Editing a minibinder against a gamma carbonic anhydrase family protein

The starting design was a 63-residue minibinder that laid two helices against a gamma carbonic anhydrase family protein from a Lachnospiraceae bacterium. The structures and binding effects described here, however reasonable they look, were all computed and never measured.

Target sequence: MNDHQRQSKKIDSSAYLAPGAVVCGDVEIGEQSSVWFHATVRGDYPIRIGARTNIQDNAVVHVDDGFAVSIGEEVTVGHSCIIHGCTVGDRCLIGMGSILMNGAQVGSDCIIGAGSLITQNTIIPAGSLVYGRPGKVIRALTVEEKETIRKDAALYVRHAKQYKEAERSRDASPLCG

Starting binder sequence: MTTEEMDRLYEDLQDMLFPKLLAAYEKAQSEDGTDEDRELAQRLQRLFEAVDDAYFEWKEANQ

Here is the predicted structure of the unmutated complex.
């Protein structure tokens, strides 16, 4: 019997898990975070997700032995991203379709452009705009980009509350079907 | 205008600091990277982040 699998998943009660989302194993999710439709967070090894972070539709968060996942606060993980065995700092935007591989370390306040590949063990300093396959640091983020990341995270906090409330209302009514 | 002057100062600091931060990280990741190189990269990152924190705190307080 695996002791860390006997520990309850520490998913904050304010977090929203959309229909079709899968969260299993050694996973902790902070307050007001959300995991959207058909995303998979599979913690065969530790996965830690901070507050007000959103894991969008069809994204995959997975690990390998020795390669835990840490995702900070106010992070947006775009549609169909693969976050695998790596570290993401606070206030990042991981553009849709990006792949982050084992041992990658993305600093706080970064944007990873859509469809980028962050190869194994790559370290990206805080404040970077990254594009490409393989990802290259293009420049520092602007103030507006940093503000947009914060706004996007806040937007998803509001969306998660709305979806969670709508699901509670539907559950409170007789439904066929 | 104080907000405009602060924005300009922040941009100047970013322009000065970010290339040094990026170069330090590249050195630290190289085959020749030392513990001193990694420590420098971490210190520059803390400095870069502290400038950001101060700037955003100032903007919020002066709105």
């Amino acid at each position: 019997m695996n002791d860390h699998q006997r520990q309850s998943k520490k998913i904050d009660s304010s977090a929203y898990l959309a229909p079709g989302a899968v969260v299993c194993g050694d996973v902790e999710i902070g307050e007001q975070s959300s995991v959207w439709f058909h995303a998979t967070v599979r913690g065969d090894y530790p996965i830690r997700i901070g507050a007000r972070t959103n894991i969008q539709d069809n994204a995959v968060v997975h690990v390998d032995d020795g390669f835990a996942v840490s995702i900070g606060e106010e992070v947006t993980v775009g549609h169909s991203c693969i976050i695998h065995g790596c570290t993401v700092g606070d206030r990042c935007l991981i553009g849709m379709g990006s792949i982050l591989m084992n041992g990658a370390q993305v600093g706080s306040d970064c944007i990873i452009g859509a469809g980028s590949l962050i190869t194994q063990n790559t370290i990206i300093p805080a404040g970077s705009l990254v594009y490409g396959r393989p990802g290259k640091v293009i420049r520092a983020l602007t103030v507006e980009e940093k503000e947009t990341i914060r706004k996007d995270a806040a937007l998803y906090v509001r969306h998660a509350k709305q979806y969670k409330e709508a699901e509670r209302s539907r559950d409170a009514s007789p439904l066929c079907g | 205008m104080t907000t405009e002057e602060m924005d300009r100062l922040y941009e100047d600091l970013q322009d000065m600091l970010f290339p040094k931060l990026l170069a330090a990280y590249e050195k630290a990741q190289s085959e020749d990277g030392t513990d001193e190189d990694r420590e420098l990269a971490q210190r520059l990152q803390r400095l870069f982040e502290a400038v950001d924190d101060a700037y955003f705190e100032w903007k919020e307080a002066n709105q």

The binder's first helix ran from Y10, beside the target helix bearing V143 and K146, to Q29, on the target loop at I123. Midway, binder F18 rested on the target's strands. The second helix touched target A126 through Q45 and E49, then met the target helix through D52, Y55, F56 and K59. Each step edited the best design so far, the template, and was judged against it. Edits were carried forward only when they improved on it.

Step 1 was L22W+Q29M. Binder L22 had packed against target V137, while Q29 lay on target I123 and hydrogen-bonded to its backbone. The variant came out far behind in the prediction. It could not be placed reliably on the target, so crowding by tryptophan and the loss of the glutamine amide were only possible explanations.

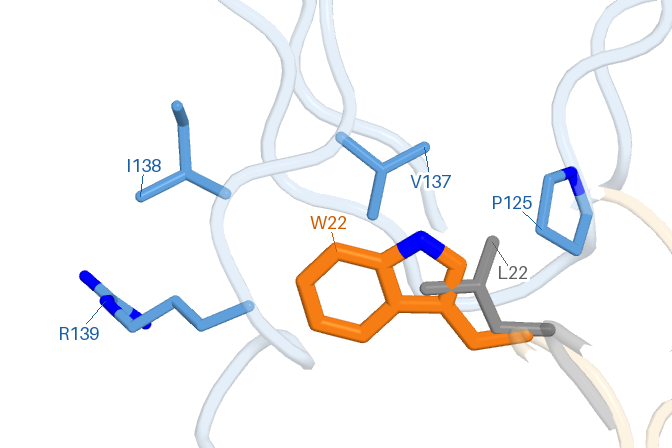
L22W, with the old side chain in gray, the new one in orange, and target P125, V137, I138 and R139 in blue. Dashes in these pictures mark polar contacts in a single prediction; the text goes by what most predictions agree on, which may be fewer bonds.

Step 2, Y10D, replaced a tyrosine that leaned on target V143 and hydrogen-bonded to K146. This was predicted to be damaging. The aspartate only grazed V143 and made no salt bridge to K146, probably because it was too short to reach.

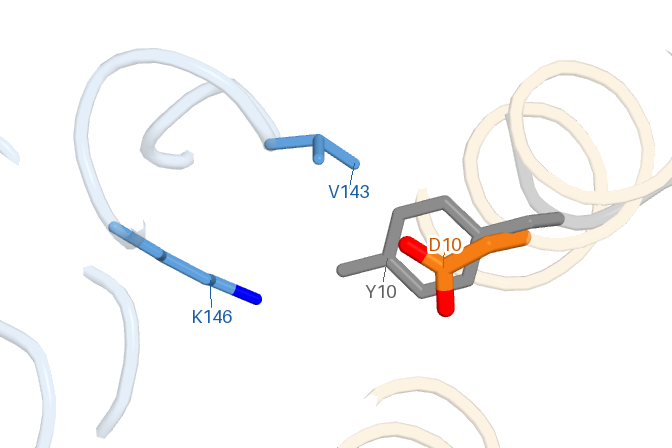
Y10D beside target V143 and K146.

In step 3, Q14L changed a glutamine that hydrogen-bonded to the backbone of target L141. By the model, the result was far less likely to bind, and no dependable pose emerged. A leucine side chain cannot make that bond, which suggested that this site favored a polar tip.

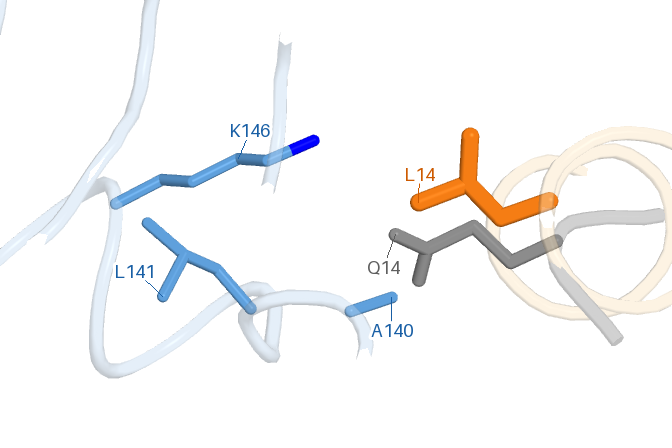
Q14L near target A140, L141 and K146.

Step 4, Q14K+Y25V, altered the same partner of target L141 along with the tyrosine covering target I123 and P125. The pair was inferior by the score. K14 merely brushed L141, whereas V25 kept both of the tyrosine's partners. The missing backbone bond was a plausible cost, though the smaller surface of valine may also have mattered.

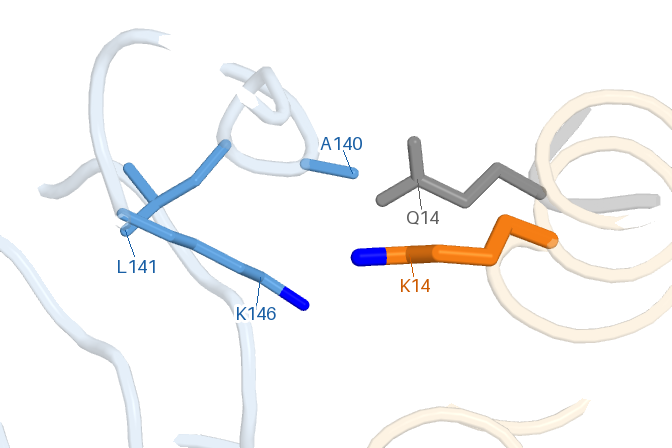
Q14K with target A140, L141 and K146.

Step 5 combined Y10A+E49L, removing the ring that met target V143 and K146 and the glutamate that rested on A126. It came out behind in the prediction. L49 still lay on A126, but A10 had no lasting contact. New packing of binder D52 on K146 and F56 on E147 apparently did not compensate. Given step 2, the lost tyrosine was the likelier cause.

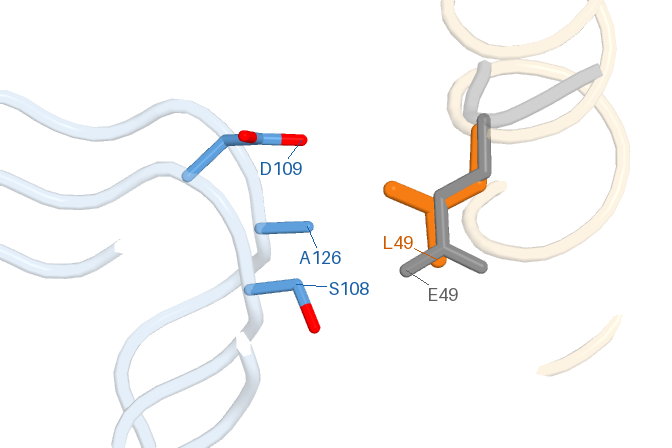
E49L beside target S108, D109 and A126.

Step 6 made the single edit L22M, at the leucine on target V137. The model rated this variant less likely to bind. Methionine also packed against V137, so the contacts did not explain the difference. A more flexible chain may simply have cost more to hold in place.

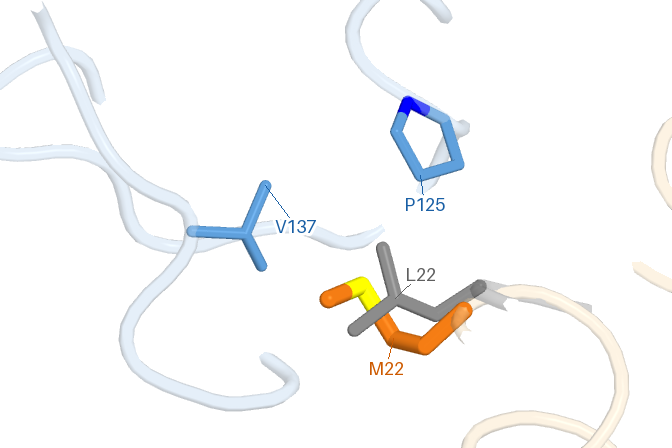
L22M next to target P125 and V137.

Step 7 was Q14L+F56E. The glutamine had bonded to the target's L141 backbone, and the phenylalanine had covered V143 and K146. Together the edits were predicted to be damaging. L14 only skimmed L141 and K146, and E56 scarcely reached target R150. Binder E11 picked up V143 while E49 left A126. Losing both a hydrogen bond and aromatic packing could account for the setback, but not for its being milder than with Q14L alone.

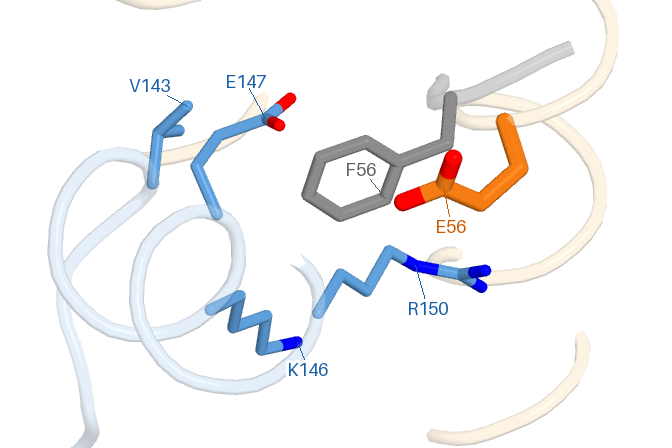
F56E among target V143, K146, E147 and R150.

In step 8, L22F+Q45M replaced the leucine on target V137 and a glutamine that both touched A126 and hydrogen-bonded to its backbone. The variant was far inferior by the score, and its position on the target was uncertain. The ring may have been too bulky, or the binder may have needed the bond that methionine could not supply.

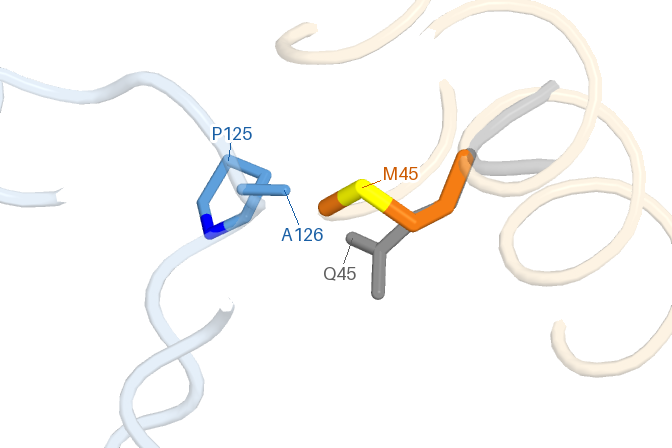
Q45M near target P125 and A126, with the variant laid onto the earlier design's pose.

Step 9, Q14W+Q29T, changed the glutamines that bonded to the target backbone at L141 and I123. It fell far behind in the prediction, leaving no trustworthy complex to inspect. Tryptophan and threonine can both donate hydrogen bonds, but one is much larger than glutamine and the other shorter, so their donors may have been poorly placed.

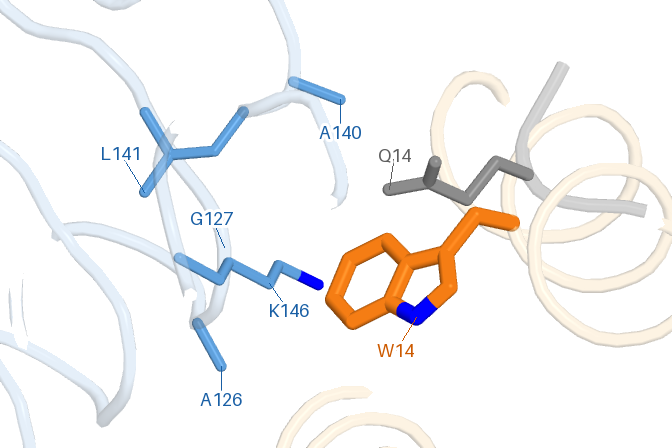
Q14W with target A126, G127, A140, L141 and K146.

Step 10, Y10F, removed only the hydroxyl from the tyrosine that packed on target V143 and bonded to K146. The design became less likely to bind, by the model. F10 held no consistent contact, even with V143. Binder D52 gained packing on K146 and K59 on V143, while F56 lost K146. The hydroxyl's bond therefore seemed to help seat the whole ring.

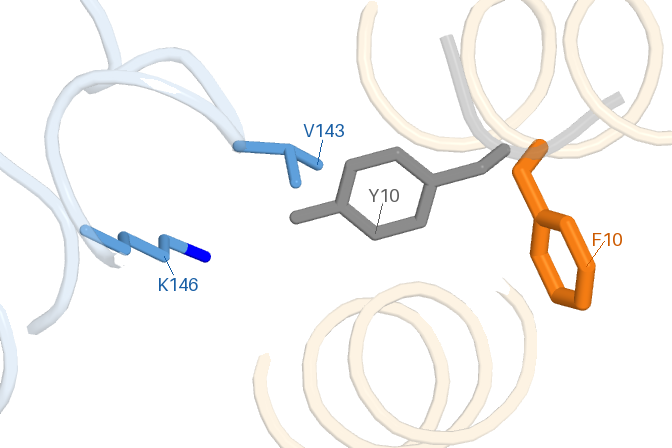
Y10F alongside target V143 and K146.

Step 11 was L22E+D52M. The leucine had touched target V137, and the aspartate had formed a salt bridge with target K146 while sitting near the like charge of D109. The combination was predicted to be severely damaging and gave no reliable pose. A carboxylate beside a nonpolar valine was one suspect and the lost bridge another, and this step could not separate them.

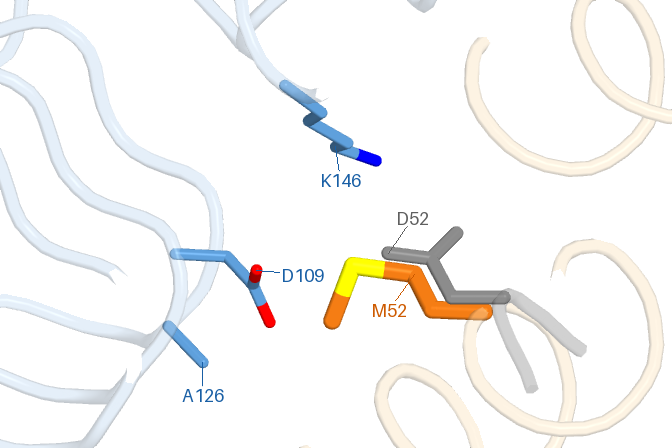
D52M near target D109, A126 and K146.

Step 12 tried Q29Y, at the glutamine that lay against target I123 and bonded to its backbone. It proved inferior by the score. Tyrosine kept the packing but not the hydrogen bond, suggesting that nonpolar contact alone was an incomplete substitute at this loop.

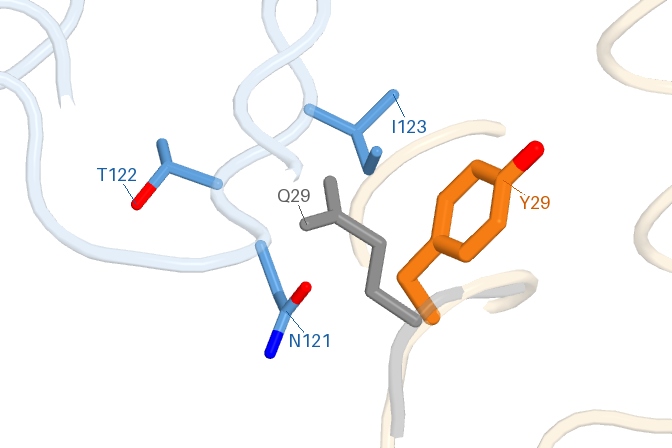
Q29Y beside target N121, T122 and I123.

In step 13, Y55V+F56T exchanged neighboring rings that both rested on target V143, with F56 also against K146. This variant came out behind in the prediction. Neither new side chain stayed in touch with the target. Binder E49 lost A126 and D52 lost its bridge to K146, although E11 gained V143. The short, branched residues probably could not span the gap that the rings had filled.

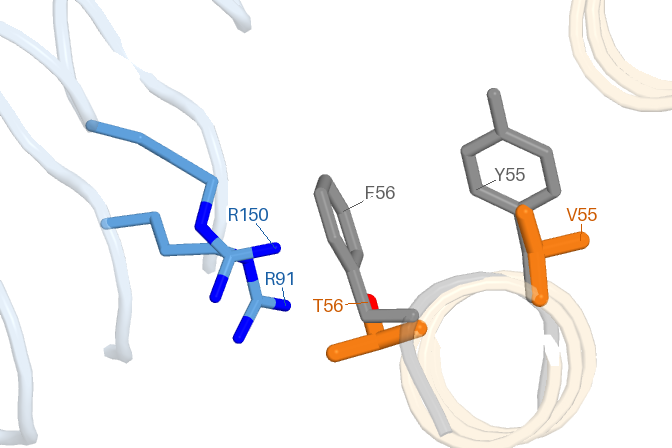
Y55V+F56T with target R91 and R150, the old binder laid onto the new pose.

Step 14, Y55F+K59H, edited the tyrosine on target V143 and the lysine that formed a salt bridge with E147. By the model, binding became less likely. F55 preserved the packing, but H59 made only glancing contact with V143 and E147. Histidine is shorter than lysine and mostly neutral, so the lost bridge was the more natural explanation, though neither edit was tried alone.

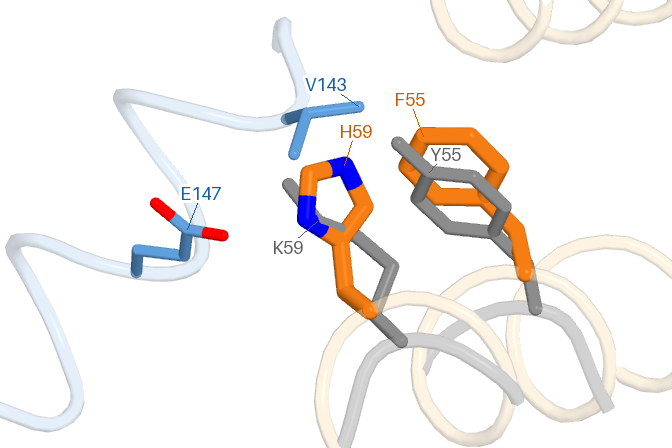
Y55F+K59H facing target V143 and E147.

Step 15, Q45N, shortened the glutamine that packed on target A126 and bonded to its backbone. It came out ahead in the prediction and replaced the starting design as the template. N45 kept the hydrogen bond without the packing. With one fewer methylene, asparagine may have made the same bond while giving up less freedom of movement.

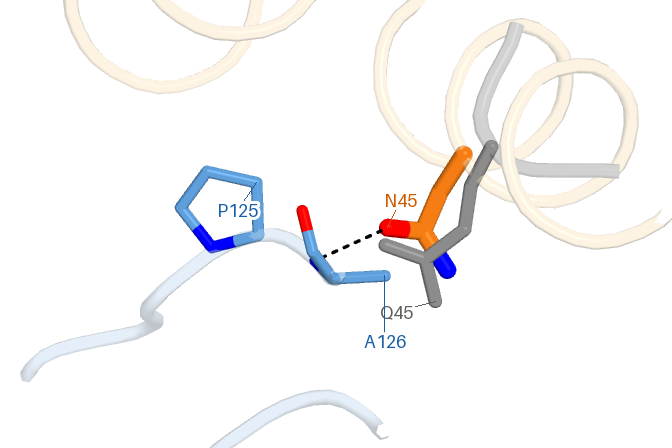
Q45N next to target P125 and A126.

Step 16 applied L22K+Y25V to this template, at the leucine on target V137 and the tyrosine on I123 and P125. The pair was predicted to be tolerated, about level with the template, and was not kept. Both new residues retained the old partners, lysine presumably through its hydrocarbon stem. Binder E49 also gained packing and a backbone hydrogen bond at target S108, which may have offset some cost.

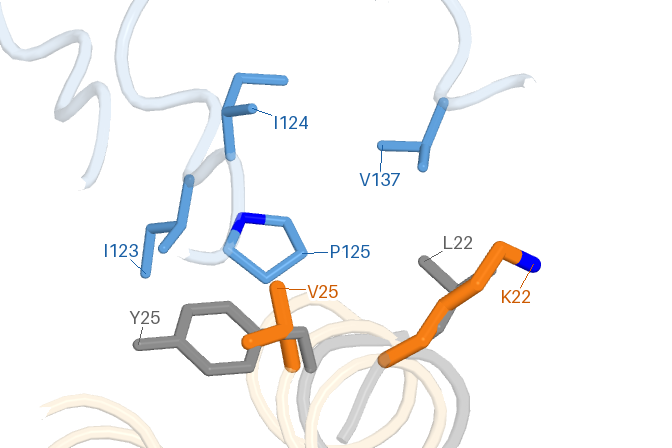
L22K+Y25V with target I123, I124, P125 and V137.

Step 17 was Q14K+D52T. The glutamine had bonded to the target's L141 backbone, and the aspartate had bridged to K146 close to the negative D109. The variant was superior by the score and became the template. Unlike in step 4, K14 made the L141 bond, and it also packed against A140. T52 rested on K146, giving up the bridge but removing a charge near D109. Elsewhere, binder F56 gained E147, F48 lost contact with G127, and D53 brought its own negative charge near D109. Either the lysine's fit or reduced repulsion at position 52 could have helped, so the credit belonged to the pair.

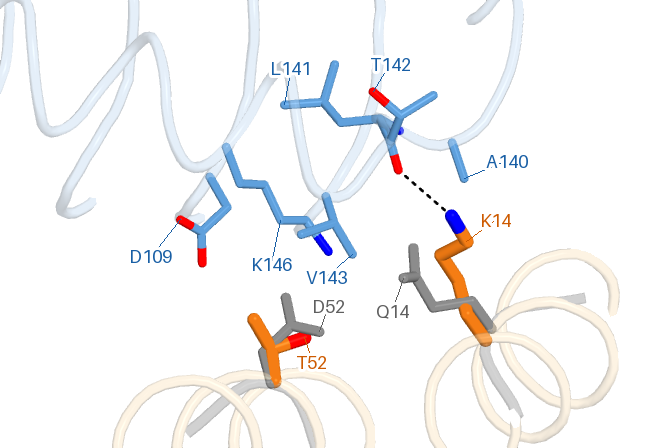
Q14K+D52T among target D109, A140, L141, T142, V143 and K146.

Step 18, F18D+L22R, replaced the phenylalanine lying across target S128, V137, R139 and A140, and the leucine beside it on V137. The model made this variant far less likely to bind and found no convincing placement for it. Putting charges at both positions probably stripped the nonpolar cover from the target's strands, though the share due to F18D was not isolated.

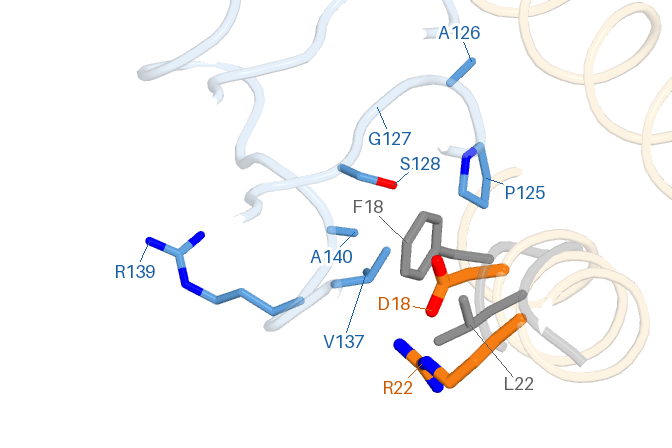
F18D+L22R with target P125, S128, V137, R139 and A140.

The best design overall came from step 17 and carried Q14K+Q45N+D52T. It finished far ahead of the starting design in the prediction, with a confidently modelled interface. In that model, binder D53 also formed a salt bridge with target R91, E49 hydrogen-bonded to S108, and F48 lay on A126.

Final binder sequence: MTTEEMDRLYEDLKDMLFPKLLAAYEKAQSEDGTDEDRELAQRLNRLFEAVTDAYFEWKEANQ

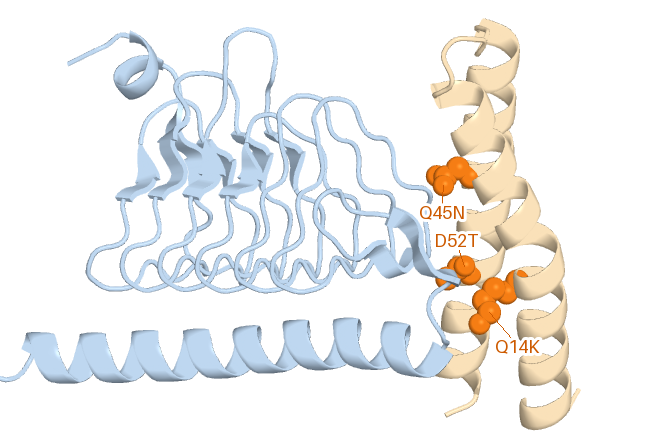
The whole final complex, with the target in pale blue, the binder in pale orange and the side chains that differ from the start as orange spheres.

Against this target, the predictions favored a binder with nonpolar packing in the middle and hydrogen bonds to the target backbone around it. F18, L21, L22 and Y25 covered the surface around target V137, P125 and I123. Lysine at 22 with valine at 25 was tolerated, whereas methionine at 22 fell behind, as did pairs placing an aromatic ring, glutamate or arginine there. The backbone sites favored donors of suitable reach: glutamine at 29 for I123, asparagine at 45 for A126, and at 14, for L141, glutamine or a lysine accompanied by T52.

Along the target helix, the predictions favored tyrosine at binder position 10 with its hydroxyl intact, rings at 55 and 56, and lysine at 59 opposite E147. Position 52 did not need its salt bridge when threonine there was paired with K14. The changes to avoid, by the model, were trading backbone hydrogen bonds for hydrophobic bulk and replacing the rings at 10, 18, 55 or 56 with small or acidic side chains.